The target is the TetR-like C-terminal domain-containing protein of Lysinibacillus xylanilyticus.

Target sequence: MPVIIQILQVFYEEADFLRLILGPNGDPYFYEKMRQFFVRYFNAYLGNRTDKSKWRFPFELTLAYNSNAILGVITYWLQHDTQQSPEEIATMLIETILKGPFEASGLRSIFEKDSE

Starting minibinder sequence: SFLALAIFLLAFLKYERGDDGSDDLAEDVVELLAAYYQSVKKYVKKDDPEQQKELKEMKDIIIELAEEVIDAAGDKSAKTKKLRSIIKKLKSD

Backbone model:
């Protein structure tokens, strides 16, 4: 069962309040608590499943990158009427985290064609 | 709904981790829900009885969940101190 889809489904249900709270006139204390929650969750999840010494880049920077990207996408989604389904957002987030934004969007292959 | 969110997050964290890491995350969930309550409180209309009723229900749910996390933690006073402070604040509302 994909947990991130279920989390996004709840955000979809609470969108009216979350749009206000995470928006420009919102509550930076709540935003920071949500950000810290994602950092601690992924730290616990990845820390128990990976060897930090094998990471190509510092583990802490990768956590910061992913946590802010996830919150940025969720915030944008909520501010733009939740136009995509929770499943579509989860798919985009997972693929972007795994592949990077250029490969996930199909842009990288355009550049690679020129090198051949 | 808020109740569904709280129950799902606590159950998921307990199921997925099962260890001392899940205790810390359960406290984080209660803190996040309490922060959500304080933020929503700023936007609800004081003269709207339905919104005030929903706010009270949210508060009661957070208190119940915090007490449940304290009970599960046993005699870990350092980790439960924040939760007891949250409960005290919410009960004084």
């Amino acid at each position: 069962m994909p947990v991130i889809i279920q989390i996004l489904q709840v955000f979809y249900e609470e969108a009216d309040f979350l749009r206000l709270i995470l928006g420009p006139n919102g509550d930076p204390y709540f935003y920071e608590k949500m950000r810290q929650f994602f950092v601690r969750y992924f730290n616990a999840y990845l820390g128990n499943r990976t060897d930090k010494s094998k990471w190509r880049f510092p583990f802490e920077l990768t956590l910061a990158y992913n946590s802010n990207a996830i919150l940025g996408v969720i915030t944008y989604w909520l501010q733009h009427d939740t136009q995509q389904s929770p499943e579509e957002i989860a798919t985009m987030l997972i693929e972007t985290i795994l592949k990077g934004p250029f490969e996930a969007s199909g842009l990288r292959s355009i550049f690679e064609k020129d090198s051949e | 709904s808020f109740l569904a969110l709280a129950i799902f997050l606590l159950a998921f964290l307990k199921y997925e981790r099962g260890d001392d890491g899940s205790d810390d995350l359960a406290e984080d969930v209660v803190e996040l829900l309490a922060a959500y309550y304080q933020s929503v409180k700023k936007y609800v209309k004081k003269d709207d009885p339905e919104q005030q009723k929903e706010l009270k229900e949210m508060k009661d749910i957070i208190i119940e969940l915090a007490e449940e996390v304290i009970d599960a933690a046993g005699d870990k006073s350092a980790k439960t101190k924040k939760l007891r402070s949250i409960i005290k604040k919410l009960k004084s509302d």

Every structure and effect described here is a computed prediction, and none rests on a binding measurement.

## Step 1: S39T

With S39T, in the binder's second helix, the design ranks lower than the start. Ser39 rests against target Ile21 and hydrogen-bonds to target Asp27, whereas the variant cannot be placed reliably on the target. Threonine keeps the hydroxyl, so its added methyl branch may fit poorly here. The starting design remains the running best.

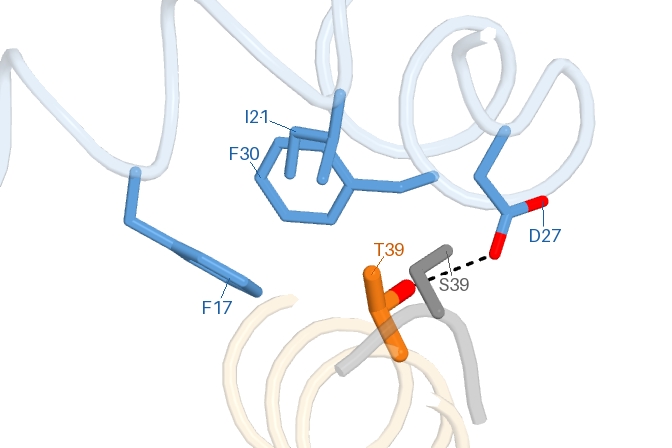
S39T near target Phe17, Ile21, Asp27 and Phe30, with the old side chain in gray, the new one in orange and target residues in blue. Dashes in these pictures mark polar contacts in a single prediction; only those that persist from model to model count as bonds in the text.

## Step 2: Y43R

Y43R, one helical turn further on, leaves the ranking essentially unchanged and is not kept. Tyr43 lies against target Leu20 and Ile21 and hydrogen-bonds to the backbone of target Asn25. Arginine trades these for contact with target Phe17, which binder Ser39 now also reaches. The gains and losses appear to balance.

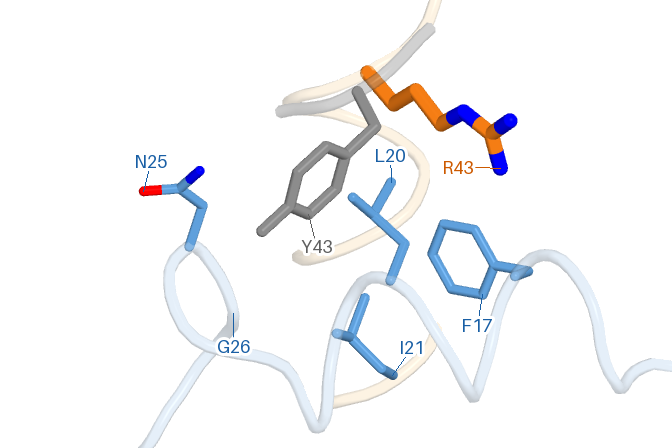
Y43R with target Phe17, Leu20, Ile21, Asn25 and Gly26.

## Step 3: F2T, E31W and Y36R

Together, F2T, E31W and Y36R rank far lower, and the variant has no dependable binding mode. In the running best, binder Phe2 hydrogen-bonds through its backbone to target Glu14, and binder Glu31 forms a salt bridge with target Lys33. Binder Tyr36 sits among the target's Phe17, Leu18, Ile21 and Phe30 while hydrogen-bonding to Glu14. Tryptophan cannot form the salt bridge, and arginine brings charge to a hydrophobic patch, but their effects cannot be separated.

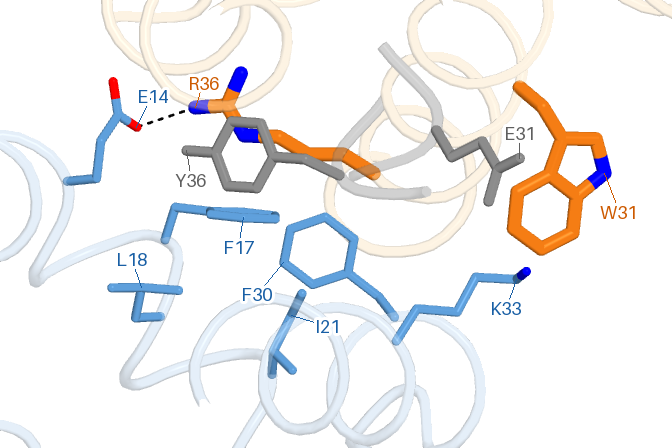
Y36R and E31W with target Glu14, Phe17, Leu18, Ile21, Phe30 and Lys33.

## Step 4: R17Y, D28Q and Y36M

Predicted affinity decreases sharply with R17Y, D28Q and Y36M, and the complex becomes uncertain. Binder Arg17, in a loop, has no persistent target contact to lose. Glutamine removes the charge with which binder Asp28 pairs with target Arg40. Methionine keeps position 36 hydrophobic but lacks tyrosine's ring and hydroxyl. Either of these losses could contribute.

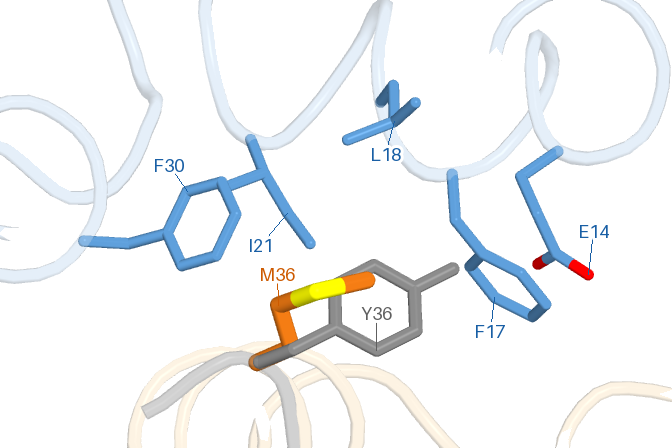
Y36M, with the variant overlaid on the earlier design's pose, beside target Glu14, Phe17, Leu18, Ile21 and Phe30.

## Step 5: E16R, D28N and Y36I

The variant carrying E16R, D28N and Y36I comes out far behind in the prediction, again without a trustworthy placement. The substitutions reverse a loop charge that grazes target Arg49, neutralize the partner of target Arg40, and put a branched aliphatic group in place of Tyr36. Replacing that tyrosine is common to all three steep declines, which suggests that it anchors the binder, although it never changes alone.

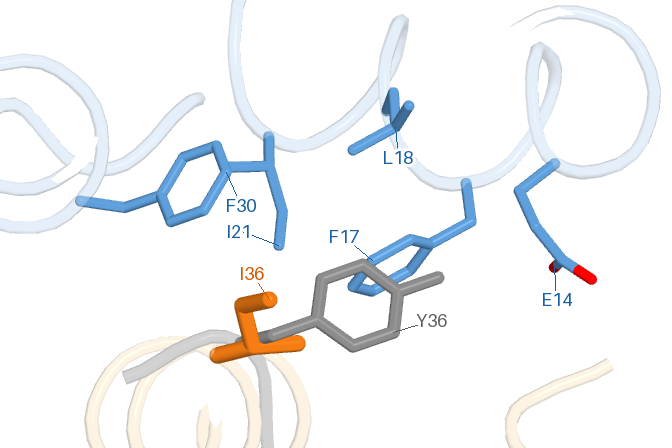
Y36I with target Glu14, Phe17, Leu18, Ile21 and Phe30.

## Step 6: R17H

R17H ranks about level with the running best and is not adopted. Neither arginine nor histidine engages the target consistently from this loop, so shortening the side chain and removing most of its charge appears to cost little.

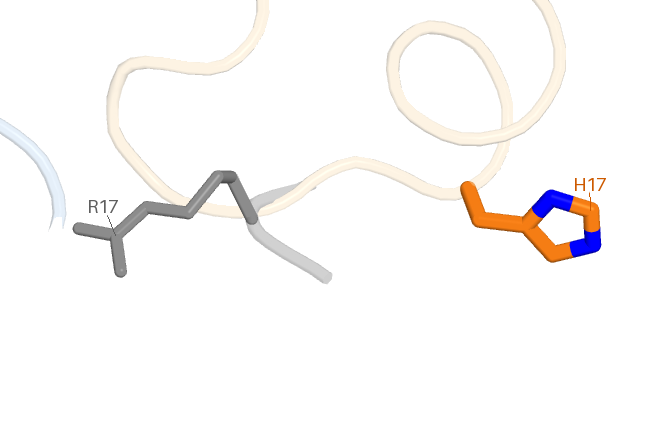
R17H, with the old binder overlaid on the new pose and no target residue near enough to draw.

## Step 7: R17S

Predicted affinity holds roughly steady with R17S as well. The much smaller serine also makes no lasting target contact, which supports the view that binder position 17 contributes little to recognition. The starting design is still the running best.

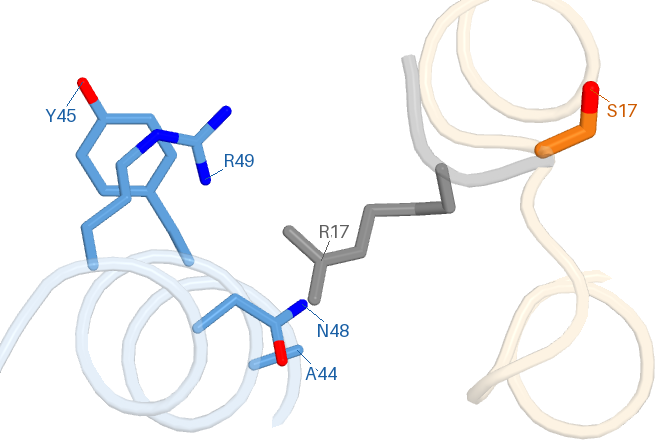
R17S with target Ala44, Tyr45, Asn48 and Arg49.

## Step 8: L25Q, V40F and Y43H

L25Q, V40F and Y43H yield a design that is predicted to bind more weakly, in a poorly defined orientation. In the binder's second helix, Leu25 originally meets target Tyr41, Val40 meets target Phe17, and Tyr43 covers target Leu20 and Ile21. A polar glutamine, a bulkier phenylalanine or a shorter histidine could each disturb this hydrophobic fit, and the step does not distinguish among them.

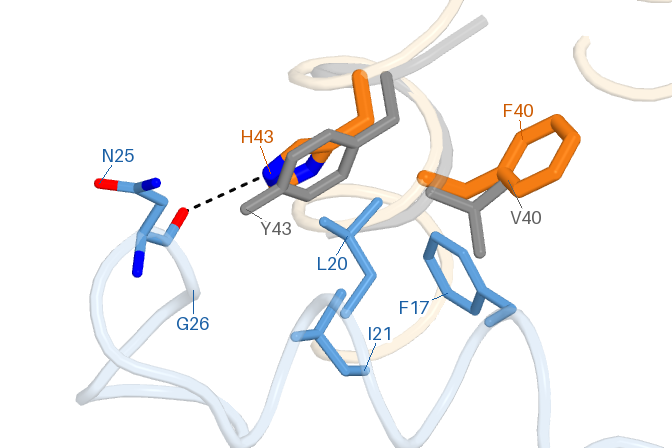
Y43H and V40F with target Phe17, Leu20, Ile21, Asn25 and Gly26.

## Step 9: F8Y, Y15E and Y43R

Combining F8Y, Y15E and Y43R gives a design that ranks higher and becomes the running best. In the first helix, Tyr8 keeps phenylalanine's contact with target Gln6 and adds target Val10, while Glu15 reaches target Val3 where tyrosine had no steady partner. Arg43 only skims the target around Phe17, Leu20, Ile21 and the Asn25–Asp27 loop.

Elsewhere, binder Leu9 and Phe12 gain contact with target Phe37, and binder Ser39 leans toward target Phe17, while binder Tyr36 loses its hydrogen bond to target Glu14. Since Y43R alone is neutral, the first-helix substitutions probably contribute, though neither is isolated.

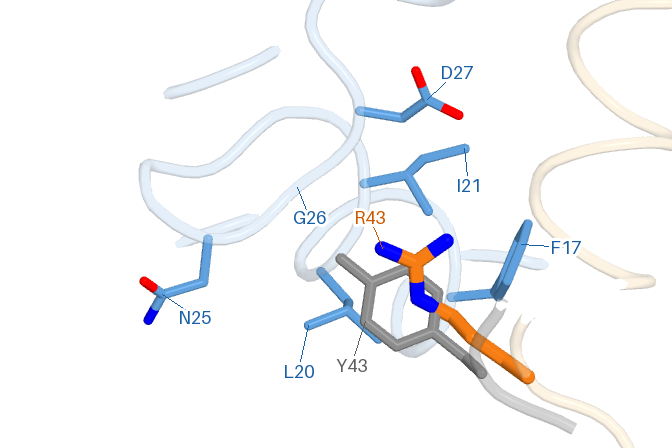
Y43R with target Phe17, Leu20, Ile21, Asn25, Gly26 and Asp27.

## Step 10: S39L

S39L comes out behind the new running best in the prediction. Leucine contacts target Ile21, Asp27 and Phe30, but gives up serine's hydrogen bond to Asp27 and its contact with target Phe17. The salt bridge from binder Lys42 to Asp27 also disappears. Taken with S39T, this suggests that the site favors a side chain that is both small and polar.

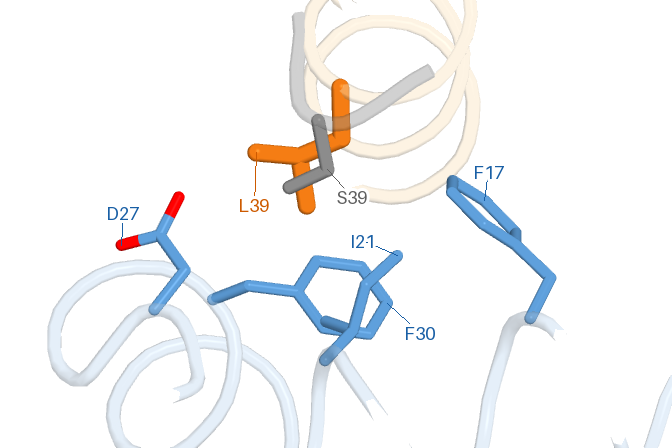
S39L with target Phe17, Ile21, Asp27 and Phe30.

## Step 11: Y8S and D28S

Predicted affinity increases with Y8S and D28S, and both are carried forward. Ser8 retains only a glancing contact with target Gln6. Ser28 gives up aspartate's salt bridge to target Arg40 but still lies against that residue, and it both contacts target Phe37 and hydrogen-bonds to its backbone. Binder Leu25 now reaches Phe37 too. The smaller residue at 28 may let the second helix settle closer, although the paired substitutions leave this unproven.

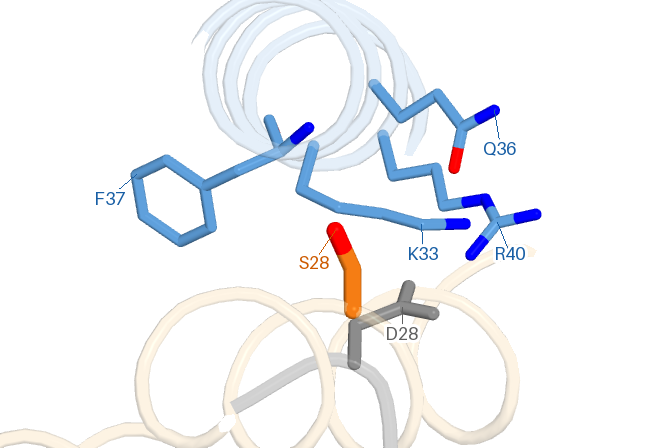
D28S with target Lys33, Gln36, Phe37 and Arg40.

## Step 12: D24G and K42Q

The pair D24G and K42Q ranks lower. Binder position 24 only brushes target Arg40 with either residue, while glutamine reduces the salt bridge between binder Lys42 and target Asp27 to a faint contact. Hydrogen bonds gained from binder Ser28 to target Arg40 and from binder Tyr36 to target Glu14 do not compensate. The lost charge pair is a plausible cause, as is glycine's tendency to loosen a helix.

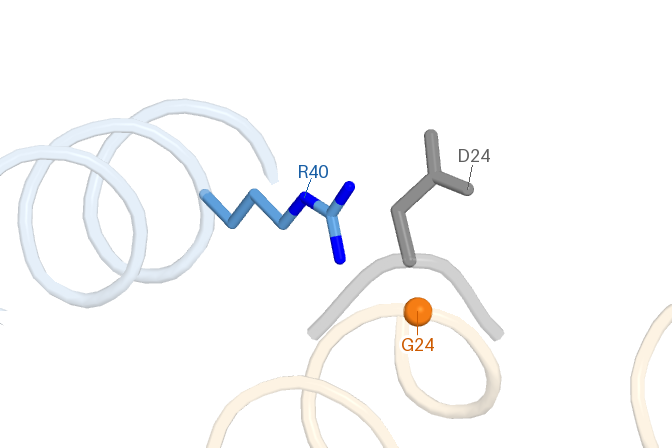
D24G beside target Arg40.

## Step 13: S8F

With S8F, the design is predicted to bind more tightly and takes over as the running best. The restored phenylalanine lies against target Gln6, which serine scarcely reaches. Contacts shift along the first helix: binder Phe2 gains target Phe30 and Met34 and a backbone hydrogen bond to target Glu14, while binder Leu9 loses target Ile7 and binder Phe12 draws away from target Val3 and Tyr41. The ring may help seat the start of this helix. Its advantage over serine also points to D28S as the likelier source of the gain in step 11.

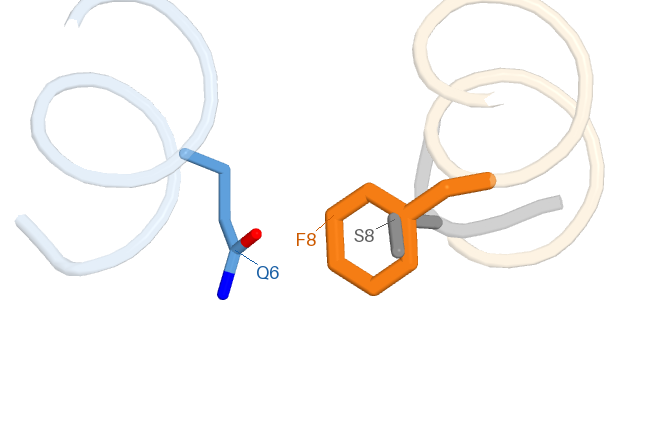
S8F beside target Gln6.

## Step 14: L3K and F12W

Predicted affinity decreases when L3K and F12W are introduced. Binder position 3 has no steady target partner before or after, and the larger Trp12 firms up a marginal contact with target Val3. Although binder Ser1, Tyr36 and Ser39 also gain contacts, binder Phe2 loses its hold on target Glu14, Phe30 and Met34. That exchange may be unfavorable, whichever substitution drives it.

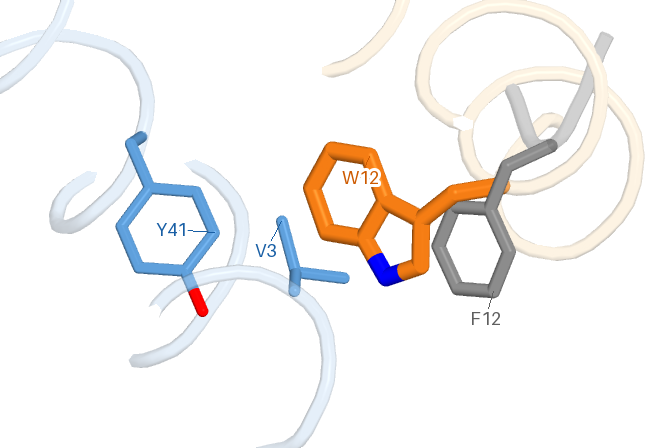
F12W with target Val3 and Tyr41.

## Step 15: F8G and D24N

F8G with D24N ranks below the running best. Lacking a side chain, Gly8 only grazes target Gln6 and Ile7, and Asn24 remains as peripheral to target Arg40 as aspartate is. Binder Leu9 and Phe12 regain target Ile7 and Val3, respectively, while binder Phe2 loses target Glu14, Phe30 and Met34. This largely reverses step 13 and is consistent with a preference for a ring at position 8, though D24N may contribute.

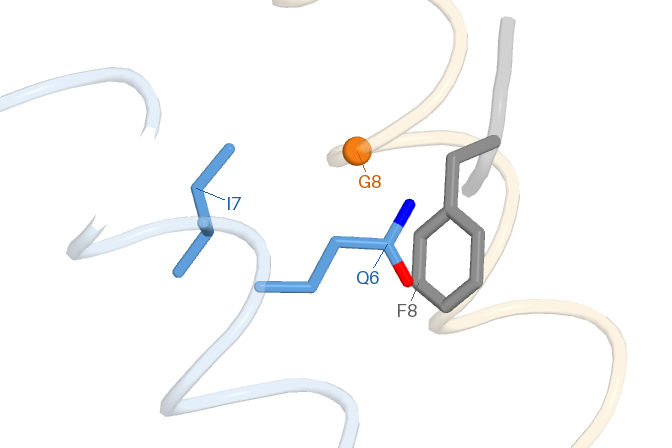
F8G, with the old binder overlaid on the new pose, beside target Gln6 and Ile7.

## Step 16: L32F

L32F is predicted to bind more weakly. Leu32, midway along the second helix, nestles among target Phe30, Lys33, Met34 and Phe37. Phenylalanine reaches target Phe11 but leaves Lys33, and binder Phe2 again loses target Glu14, Phe30 and Met34, despite gains at binder Ser1 and Phe12. Because positions 2 and 32 share part of the same target surface, the larger ring may crowd Phe2 out.

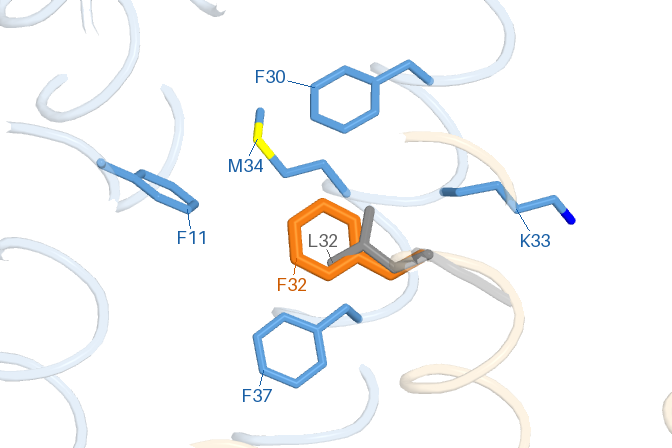
L32F with target Phe11, Phe30, Lys33, Met34 and Phe37.

## Step 17: F2Y

F2Y comes out about even in the prediction and is not retained. Tyr2 rests on target Phe17 instead of phenylalanine's partners, target Val10, Phe30 and Met34, and the backbone bond to target Glu14 is lost. Binder Ala4, Leu5 and Phe8 pick up target Glu14, Phe30 and Ile7, respectively, while a few other contacts lapse. The first helix thus seems to have comparable alternative arrangements, and losing the Phe2 contacts is not always costly.

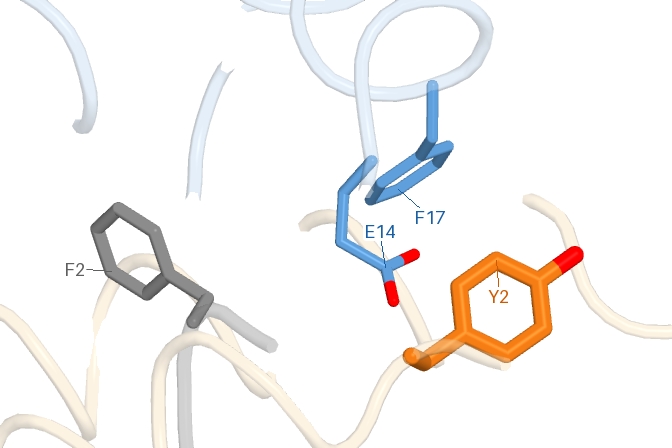
F2Y, with the old binder overlaid on the new pose, beside target Glu14 and Phe17.

## What the predictions favor

The best design overall is that of step 13, which carries Y15E, D28S and Y43R, with position 8 back at phenylalanine. It ranks far higher than the start, and its interface is predicted with confidence.

Final sequence: SFLALAIFLLAFLKEERGDDGSDDLAESVVELLAAYYQSVKKRVKKDDPEQQKELKEMKDIIIELAEEVIDAAGDKSAKTKKLRSIIKKLKSD

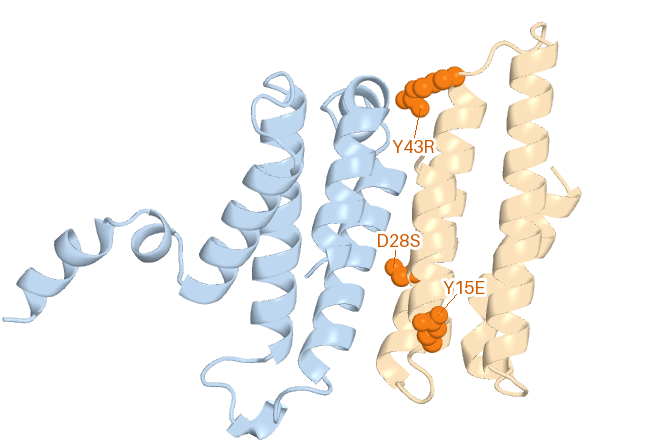
The final complex, with the target in pale blue, the binder in pale orange and side chains that differ from the start as orange spheres.

The predictions favor a binder whose second helix covers the target's hydrophobic surface at Phe17, Ile21, Phe30, Met34 and Phe37. Binder position 32 suits leucine better than phenylalanine, and position 36 appears to need tyrosine, with its ring on that surface and its hydroxyl near target Glu14. Binder Leu25, Val29, Ala35 and Val40 complete the nonpolar face, though none is varied alone.

Around this core, serine is favored at binder position 39, facing target Asp27, and probably at 28, against the backbone of target Phe37. The modelled complex pairs binder Glu31 with target Lys33, and binder Lys42 and Arg43 with target Asp27, although arginine at 43 brings no gain by itself. In the first helix, phenylalanine is preferred to serine at position 8, position 2 accepts phenylalanine or tyrosine, and Leu5 and Leu9 add nonpolar contact. Loop position 17 is tolerant.

The predictions argue most directly against enlarging binder Leu32 or Ser39 and against shrinking Phe8. Replacing Tyr36 or neutralizing Lys42 also looks unfavorable, on evidence from combined substitutions only.